# Fitting a nanobody to a DUF2242 protein

How does a binder cover greasy side chains while satisfying the polar groups between them? On this DUF2242 domain-containing protein from Betaproteobacteria, Phe43, Phe163 and Val164 share a surface with His160, Glu167 and exposed backbone. Burying the first group is generally favorable, but burying the second without hydrogen-bond partners is costly.

Target sequence: MFRPQYNPLLSGLALSIALGACSSSPAPAYRAESFEADTPFQFHSELPPLLLCENGKRALLSQGYEVDASSPLNIRGSKFFQPQAELQVQLRITLVCVPTGKDSTVYANALQTRYELKSSGSSTGLSVTGIGSISVPWPTDKGSLVKVGEETISDAGFYHRLFVLIETLQH

Starting nanobody: QVQLVESGGGLVQVGGSLRLSCVVSGSIRRLNSLGWYRQAPGKRREMVADILSSGNAFYAGSVKGRFTISRDNAKKTSYLQMNNVKPEDTGVYYCRLLNKGEYWGQGTQVTVSS

The two are predicted to dock like this:
């Protein structure tokens, strides 16, 4: 006559714990900020600040940026790109030149703003009884650009290429 | 007229060190960007490091912290100090001068052996 056995290790210990929260929030972006001393956002020059920023302005103009130099030491450029039919990107670059002893430093910041082209058009036909049918396509409104994101460009290669160009414009 | 000559390539053990030199000769008034590029077999040439006339240095992520670029403007020379080398650092290393024009050396072979 065969009789098992017992499994006392599984006996009714509290069990209702499976409801632990599994939701994780993304870490706040400011916690990734390390405030490093050696960053890609600056370029040291032996030129005076005014001449350094003049070269910065020329660099942006040479690449087809629309430049607004409201101050000789604060240069802002803007350029639009269309990498895809439905996506427009704006790059906005700010150059700030400051004295550093007898030398100067230019600081650069670049913002990338992404826009999507949203279409909301329709086509509607009209019929006029007694004189026939006419079809009047309501013009599809040109899509409107909707901002879908904006971020600081942190890629070191981007700033490297910009500063190489600025240096190339020096005498 | 402008000539770039690399030297210092060769065989180096994993974890070892090697120093490359690039001498610029010819009629050129100003040395702007001096760079080091490398090409592994079957791959495209890639930037390793670049140093501007101001001394500002830039590095590829794969070599940052291990390689150091420097320059001596009086000797018209750039240096690439390669420390803690890895097998993936194997390739032909080219010096580049970017001025009004772009000038390249003939390259020097670096081979990292285990």
């Amino acid at each position: 006559m065969f009789r098992p056995q017992y499994n006392p290790l599984l006996s009714g210990l509290a069990l209702s714990i499976a409801l632990g929260a599994c939701s994780s929030s993304p870490a706040p972006a400011y916690r990734a900020e390390s405030f490093e001393a050696d960053t890609p956002f600056q370029f040291h020059s032996e030129l005076p600040p005014l001449l350094l920023c003049e070269n910065g302005k020329r660099a942006l103009l040479s690449q087809g940026y629309e430049v607004d130099a409201s101050s000789p030491l604060n240069i802002r450029g803007s350029k639009f790109f269309q990498p895809q039919a439905e996506l427009q990107v704006q790059l906005r670059i700010t150059l700030v030149c400051v004295p550093t002893g007898k030398d100067s430093t230019v600081y650069a910041n670049a913002l990338q703003t992404r826009y999507e082209l949203k279409s909301s058009g329709s086509s509607t036909g009209l019929s006029v009884t007694g004189i026939g049918s006419i079809s009047v396509p309501w013009p599809t409104d040109k899509g409107s650009l909707v901002k879908v994101g904006e971020e600081t460009i942190s890629d070191a290669g981007f700033y490297h290429r910009l500063f190489v160009l600025i240096e190339t414009l020096q005498h | 007229q402008v000539q770039l000559v690399e030297s210092g390539g060769g065989l180096v053990q994993v974890g070892g060190s090697l120093r490359l030199s690039c001498v610029v000769s010819g009629s050129i008034r100003r040395l702007n960007s001096l760079g080091w590029y490398r090409q592994a077999p079957g791959k495209r040439r890639e930037m390793v490091a670049d140093i501007l006339s101001s001394g500002n240095a830039f590095y590829a992520g794969s070599v940052k912290g291990r390689f150091t670029i420097s320059r001596d403007n009086a000797k018209k020379t750039s240096y690439l100090q390669m420390n803690n080398v890895k097998p993936e650092d194997t390739g032909v290393y080219y010096c580049r001068l970017l001025n009004k024009g772009e000038y390249w050396g003939q390259g020097t072979q670096v081979t990292v052996s285990s």

All structures and outcomes here are computed, with a predicted interface score judging each change in place of an experiment. Numbering runs sequentially along each chain, without an antibody scheme. Mutations are always in the nanobody, and each step is compared with the template, the best design so far.

## Step 1

Q: What does serine 54 to isoleucine do in the CDR2 loop?

A: Predicted binding is weaker. Ser54 hydrogen-bonds to the target's His44 backbone and, through its own backbone, to the target's Glu167. The variant has no reliable pose, perhaps because isoleucine crowds this spot.

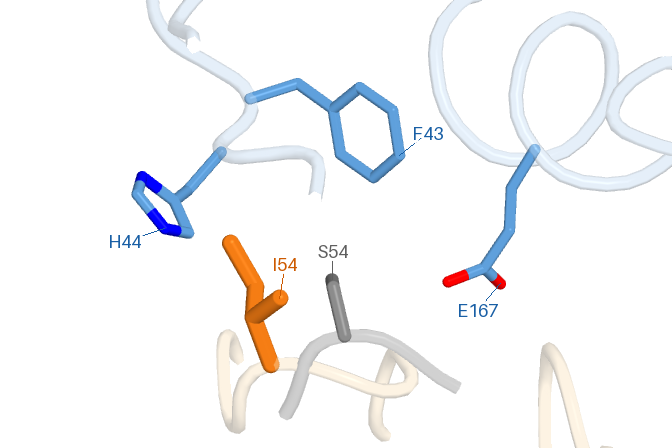
Serine 54 to isoleucine near the target's Phe43, His44 and Glu167, with the old side chain gray, the new orange and the target blue. Here and below, any dashes link polar atoms that lie close in one sampled model; the text counts only contacts that most of the models share.

## Step 2

Q: How do asparagine 32 to arginine and serine 33 to lysine fare in CDR1?

A: They are inferior by the score. The original residues only graze the target's helix around Glu167. Positive charges might seem suited to that glutamate, yet no dependable pose emerges.

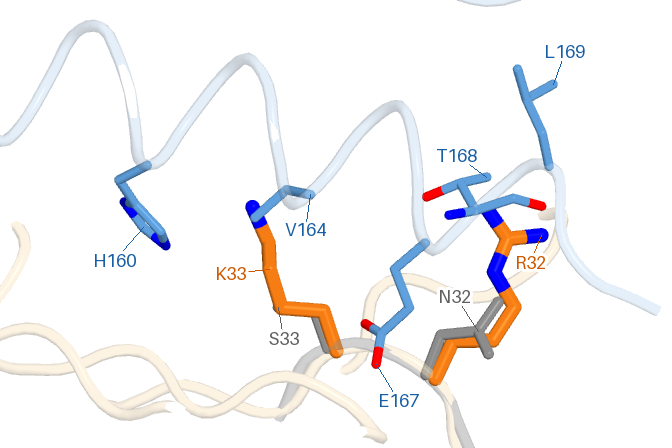
Asparagine 32 to arginine and serine 33 to lysine, overlaid on the earlier pose near the target's Val164, Glu167 and Thr168.

## Step 3

Q: What about phenylalanine 58 to histidine in CDR2, with leucine 98 to glutamine in CDR3?

A: The predicted effect is positive, and both enter the template. Phe58 lies against the target's His160 and Phe163, whereas His58 meets its Ala156, Gly157 and His160. Gln98, like leucine, makes only light contact.

In CDR1, Arg30 gains a salt bridge to the target's Glu46, and Asn32 and Ser33 gain hydrogen bonds to its Glu167, while Ser54 and Asn56 each lose a contact. Neither mutation can claim the gain alone.

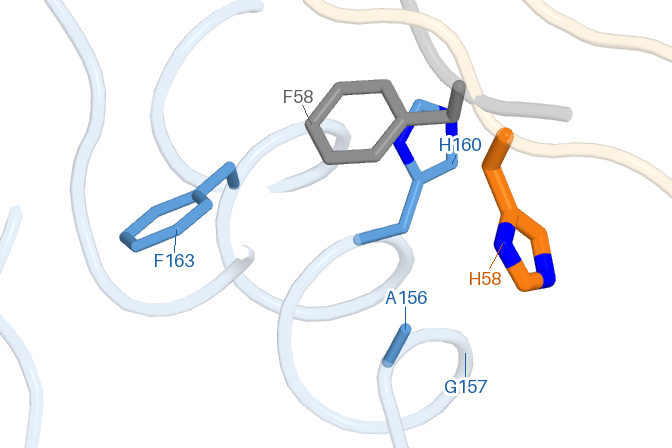
Phenylalanine 58 to histidine beside the target's Ala156, Gly157, His160 and Phe163.

## Step 4

Q: What follows from leucine 52 to proline with arginine 96 to isoleucine?

A: Predicted binding is much weaker, with no settled pose. Leu52 sits centrally in CDR2, against the target's Phe43, His160, Phe163, Val164 and Glu167, while Arg96 has no consistent contact. Proline may distort the loop, though either mutation could be responsible.

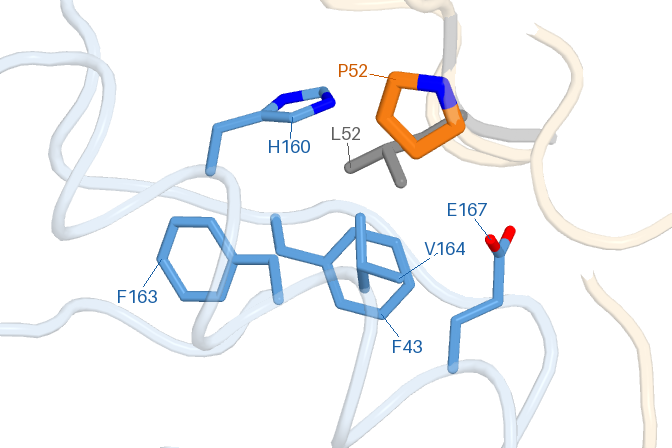
Leucine 52 to proline, overlaid on the earlier pose near the target's Phe43, Phe163 and Val164.

## Step 5

Q: How does CDR2 respond to aspartate 50 to valine and serine 53 to asparagine?

A: The pair is far inferior by the score. Asp50 hydrogen-bonds to the target's His160, and Ser53 grips its Glu167 through both backbone and side chain. Disturbing these polar anchors plausibly explains why the pose becomes uncertain.

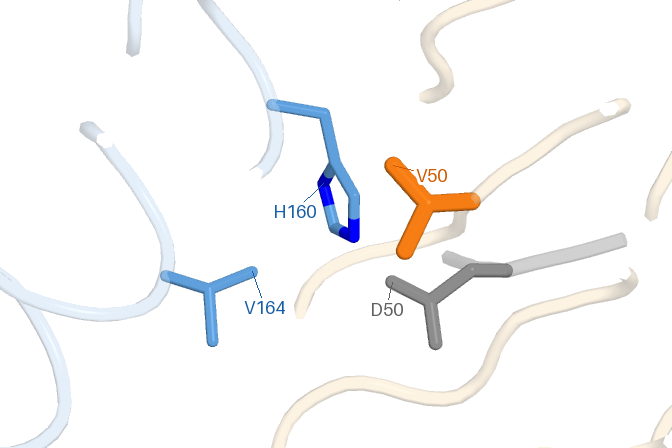
Aspartate 50 to valine near the target's His160 and Val164.

## Step 6

Q: What does leucine 52 to phenylalanine do by itself?

A: The predicted effect is strongly negative. A ring looks reasonable beside the target's Phe43 and Phe163, but leucine's packing gives way to an unreliable pose. This template may not accommodate the extra bulk.

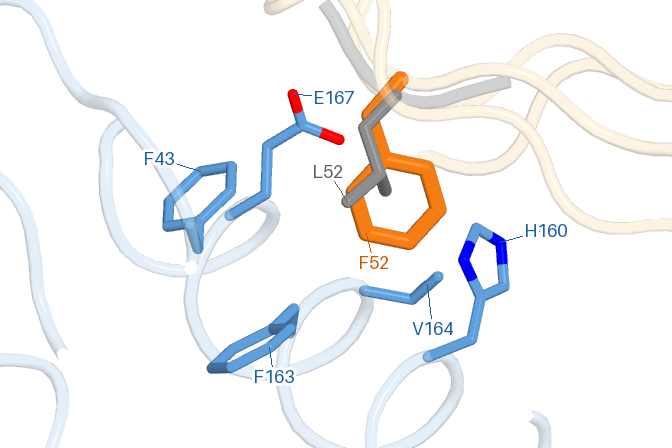
Leucine 52 to phenylalanine, overlaid on the earlier pose near the target's Phe43 and Phe163.

## Step 7

Q: And histidine 58 to tyrosine?

A: It is superior by the score, so Tyr58 joins the template. Both rings touch the target's Ala156, Gly157 and His160. The larger one may cover them better, though the contacts alone show no difference.

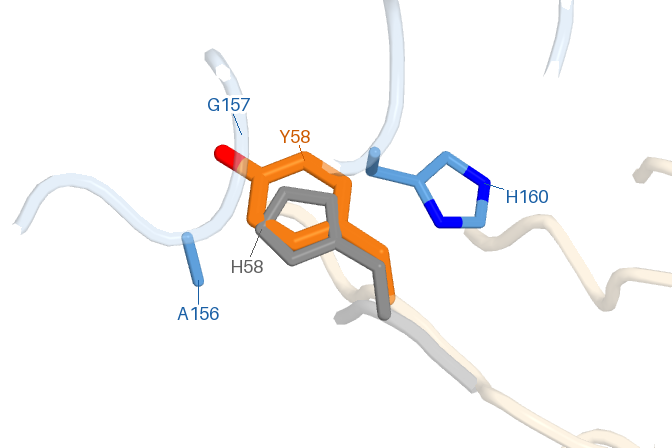
Histidine 58 to tyrosine beside the target's Ala156, Gly157 and His160.

## Step 8

Q: What comes of leucine 52 to phenylalanine plus asparagine 56 to threonine?

A: Predicted binding is much weaker. Phe52 keeps leucine's partners, but Thr56 drops asparagine's hydrogen bond to the target's Gln42 backbone and just brushes its His44. Ser54 and Tyr58 also lose packing, suggesting that CDR2 sits less snugly.

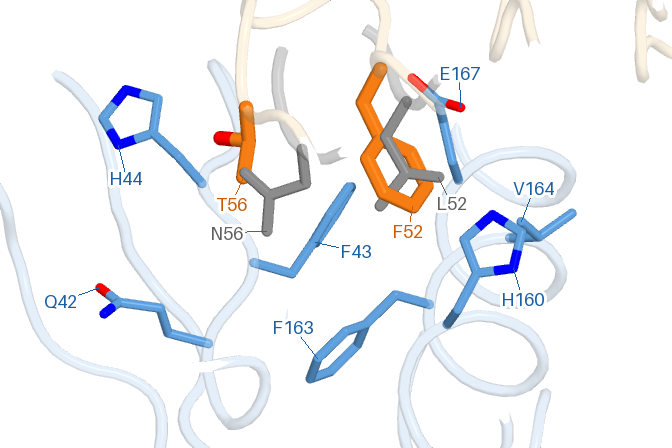
Leucine 52 to phenylalanine and asparagine 56 to threonine near the target's Gln42, Phe43, His44 and Phe163.

## Step 9

Q: How do arginine 29 to glutamate and asparagine 32 to histidine perform in CDR1?

A: Their predicted effect is strongly negative, and the pose is uncertain. In the template, Arg29 hydrogen-bonds to the target's terminal His171, and Asn32 to its Glu167 backbone. Adding negative charge near the target's acidic groups may contribute.

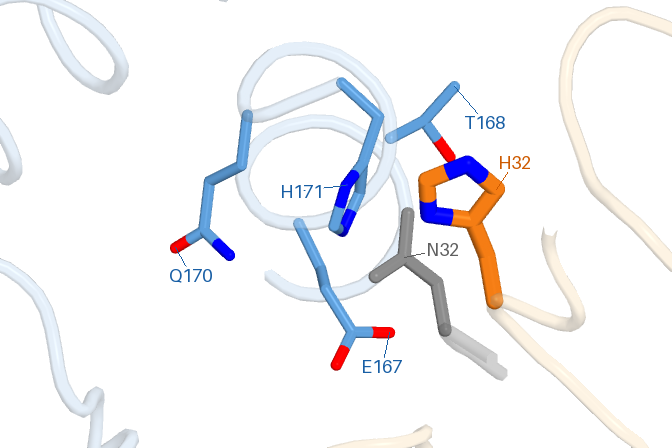
Asparagine 32 to histidine near the target's Glu167, Thr168, Gln170 and His171.

## Step 10

Q: What does leucine 52 to phenylalanine do alone, now that Tyr58 is present?

A: It is far inferior by the score. The ring keeps leucine's contacts, and Tyr58 gains a hydrogen bond to the target's Gly157 backbone. However, Ser54 and Asn56 lose contacts with the target's Gln42–His44 strand, as though the ring displaces them.

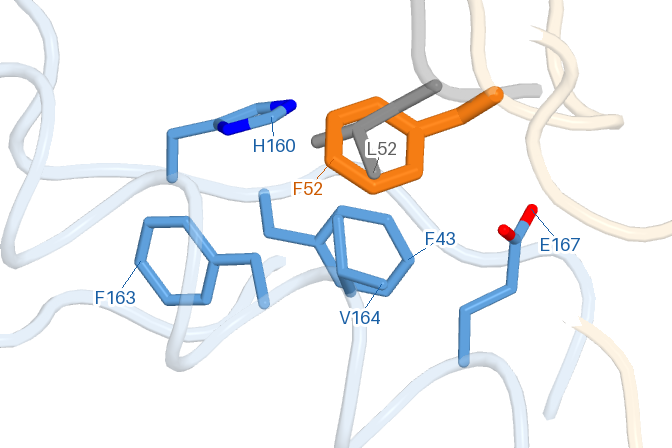
Leucine 52 to phenylalanine among the target's Phe43, His160, Phe163, Val164 and Glu167.

## Step 11

Q: What happens with aspartate 50 to glycine and leucine 52 to glutamine?

A: Predicted binding becomes far weaker, without a trustworthy pose. Glycine removes the side chain bonded to the target's His160, and glutamine brings an amide to its greasy Phe43 and Phe163. Either could be costly.

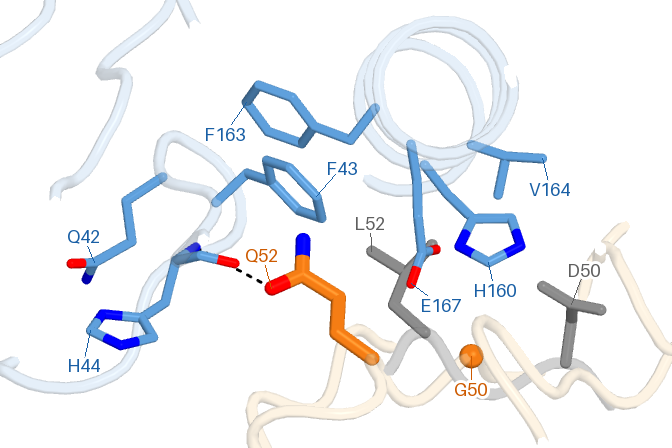
Aspartate 50 to glycine and leucine 52 to glutamine near the target's Phe43, His160 and Phe163.

## Step 12

Q: What about serine 33 to isoleucine with serine 54 to glycine?

A: Predicted binding is stronger, and the template takes both. Position 33 trades a backbone hydrogen bond to the target's Glu167 for packing against that residue and Val164, a natural partner for isoleucine.

Gly54 gives up most of serine's contact with the target's strand, while Asn56 gains packing on the target's Phe43 and a bond to its His44 backbone. Glycine may let the loop settle differently, although Leu52 loses touch with the target's His160.

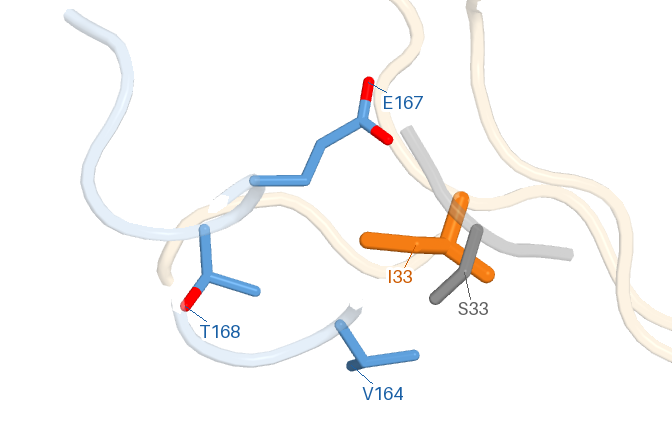
Serine 33 to isoleucine beside the target's Val164, Glu167 and Thr168.

## Step 13

Q: How does reverting tyrosine 58 to histidine turn out?

A: The predicted effect is negative. The smaller ring retains the target's His160 but no longer reaches its Ala156 and Gly157, and Asp50 loses packing too. Reduced coverage probably matters in this template.

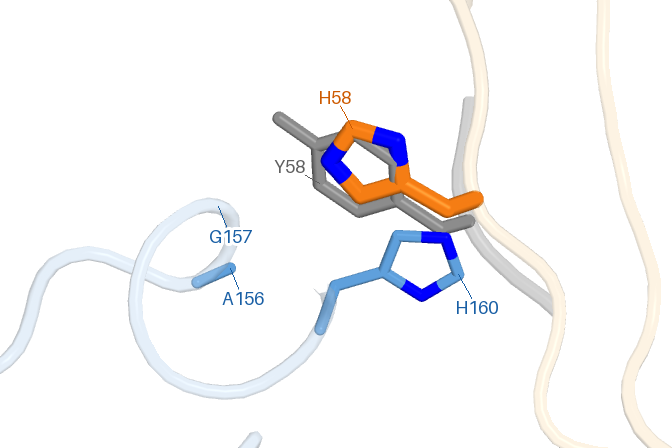
Tyrosine 58 to histidine beside the target's Ala156, Gly157 and His160.

## Step 14

Q: What do asparagine 56 to serine and tyrosine 58 to leucine do?

A: By the score, they are far inferior. Ser56 loses asparagine's hydrogen bonds to the target's Gln42 and His44 backbone, and Leu58 misses the target's Gly157. Both smaller side chains seem to leave surface uncovered.

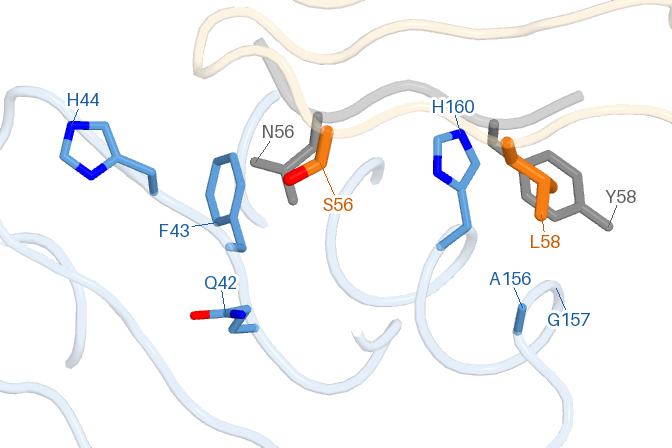
Asparagine 56 to serine and tyrosine 58 to leucine near the target's Gln42, Phe43, Gly157 and His160.

## Step 15

Q: And asparagine 56 to threonine by itself?

A: Predicted binding is stronger, so Thr56 enters the template. It gives up the bond to the target's Gln42 but keeps the His44 backbone bond and Phe43 packing. Threonine's hydroxyl and methyl may suit this mixed spot, though the contacts do not explain the gain.

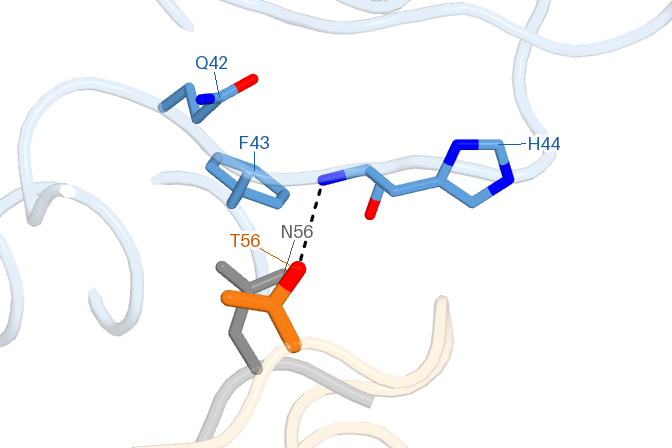
Asparagine 56 to threonine beside the target's Gln42, Phe43 and His44.

## Step 16

Q: What results from arginine 30 to asparagine with threonine 56 to lysine?

A: The predicted effect is strongly negative. Lys56 gains a salt bridge to the target's Asp38 and a bond to its Thr39 backbone, but loses the one to His44. Asn30 abandons the target's Gln170, and Tyr58 sheds packing. An exposed salt bridge may not repay such losses.

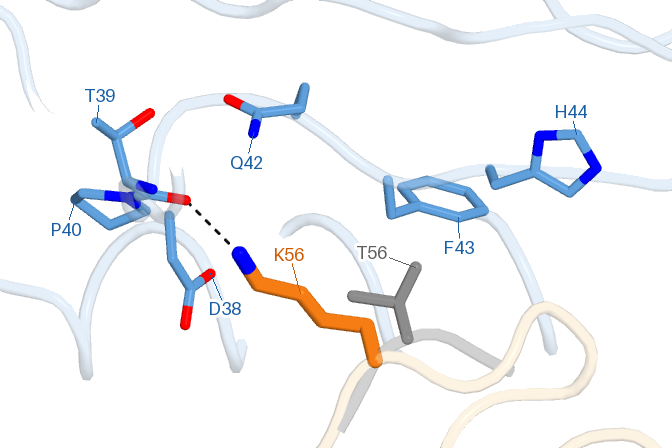
Threonine 56 to lysine near the target's Asp38, Thr39, Phe43 and His44.

## Step 17

Q: How do serine 53 to aspartate and, in CDR3, asparagine 99 to tyrosine fare?

A: Predicted binding is much weaker, and no convincing pose forms. Asn99 only skims the target's Thr168, whereas Ser53 bonds to its Glu167. Repulsion between aspartate and that glutamate is a likely contributor.

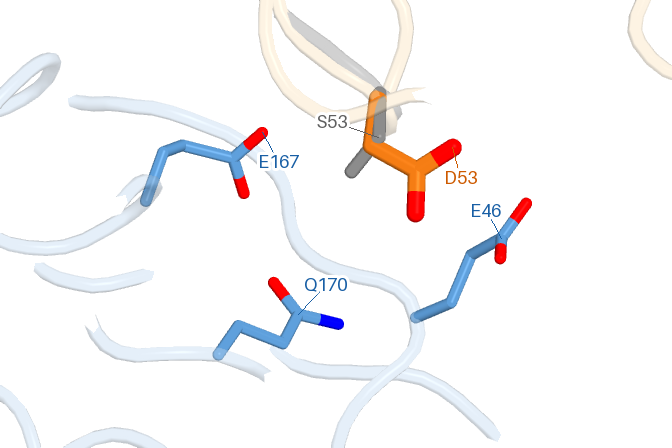
Serine 53 to aspartate, overlaid on the earlier pose near the target's Glu46, Glu167 and Gln170.

## Step 18

Q: What happens when leucine 52 to phenylalanine accompanies tyrosine 58 to histidine?

A: The combination is superior by the score and becomes the template. Phe52 adds the target's His160 and Val164 to leucine's remaining partners. His58 touches only that histidine, which framework Met47 now also reaches.

Each mutation loses on its own in earlier templates, and step 6 has this same pair of residues. The intervening Ile33, Gly54 and Thr56 may let the ring fit.

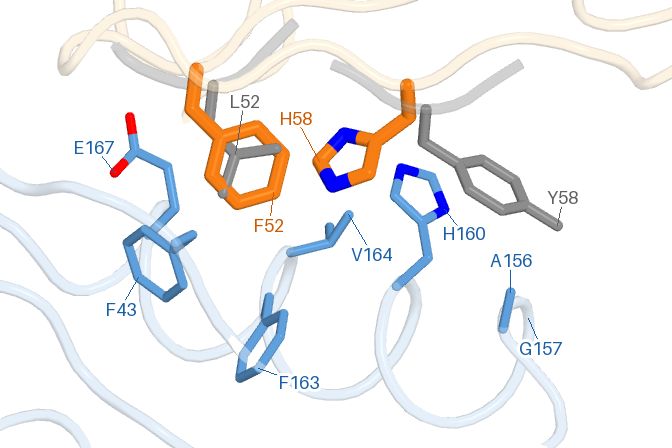
Leucine 52 to phenylalanine and tyrosine 58 to histidine near the target's Phe43, His160, Phe163 and Val164.

## What this target wants

The design from step 18 is the best overall, with a confidently modelled interface and much stronger predicted binding than the start. It carries Ile33, Phe52, Gly54, Thr56, His58 and Gln98.

Final nanobody: QVQLVESGGGLVQVGGSLRLSCVVSGSIRRLNILGWYRQAPGKRREMVADIFSGGTAHYAGSVKGRFTISRDNAKKTSYLQMNNVKPEDTGVYYCRLQNKGEYWGQGTQVTVSS

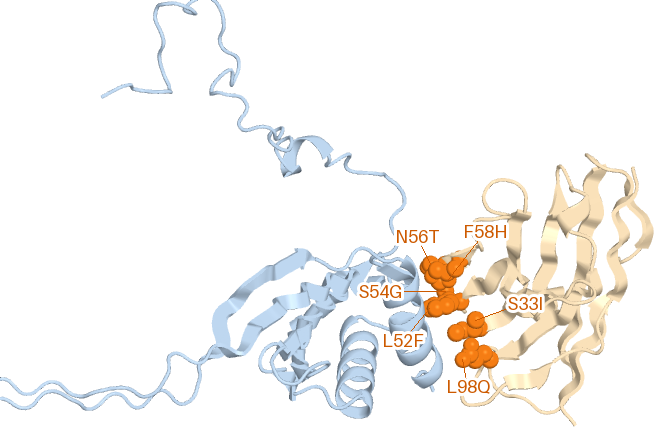
The final complex, with the target pale blue, the nanobody pale orange and side chains that differ from the start as orange spheres.

The predictions favor a hydrophobic center with polar anchors, mostly in CDR2. Position 52 needs a nonpolar side chain against the target's Phe43 and Phe163: leucine, or phenylalanine in the final surroundings. Ile33 covers the target's Val164. Asp50 and Ser53 bond to the target's His160 and Glu167, and every variant replacing either loses, though always alongside a second mutation.

Nearby, the model prefers a small residue at 54, threonine at 56 against the target's strand, and a ring at 58 on the target's His160. It argues against bulk at 54, proline or glutamine at 52, negative charge beside the target's Glu167, and trading established contacts for a peripheral salt bridge. Preferences at 52, 56 and 58 shift with their neighbors, so judge those positions together.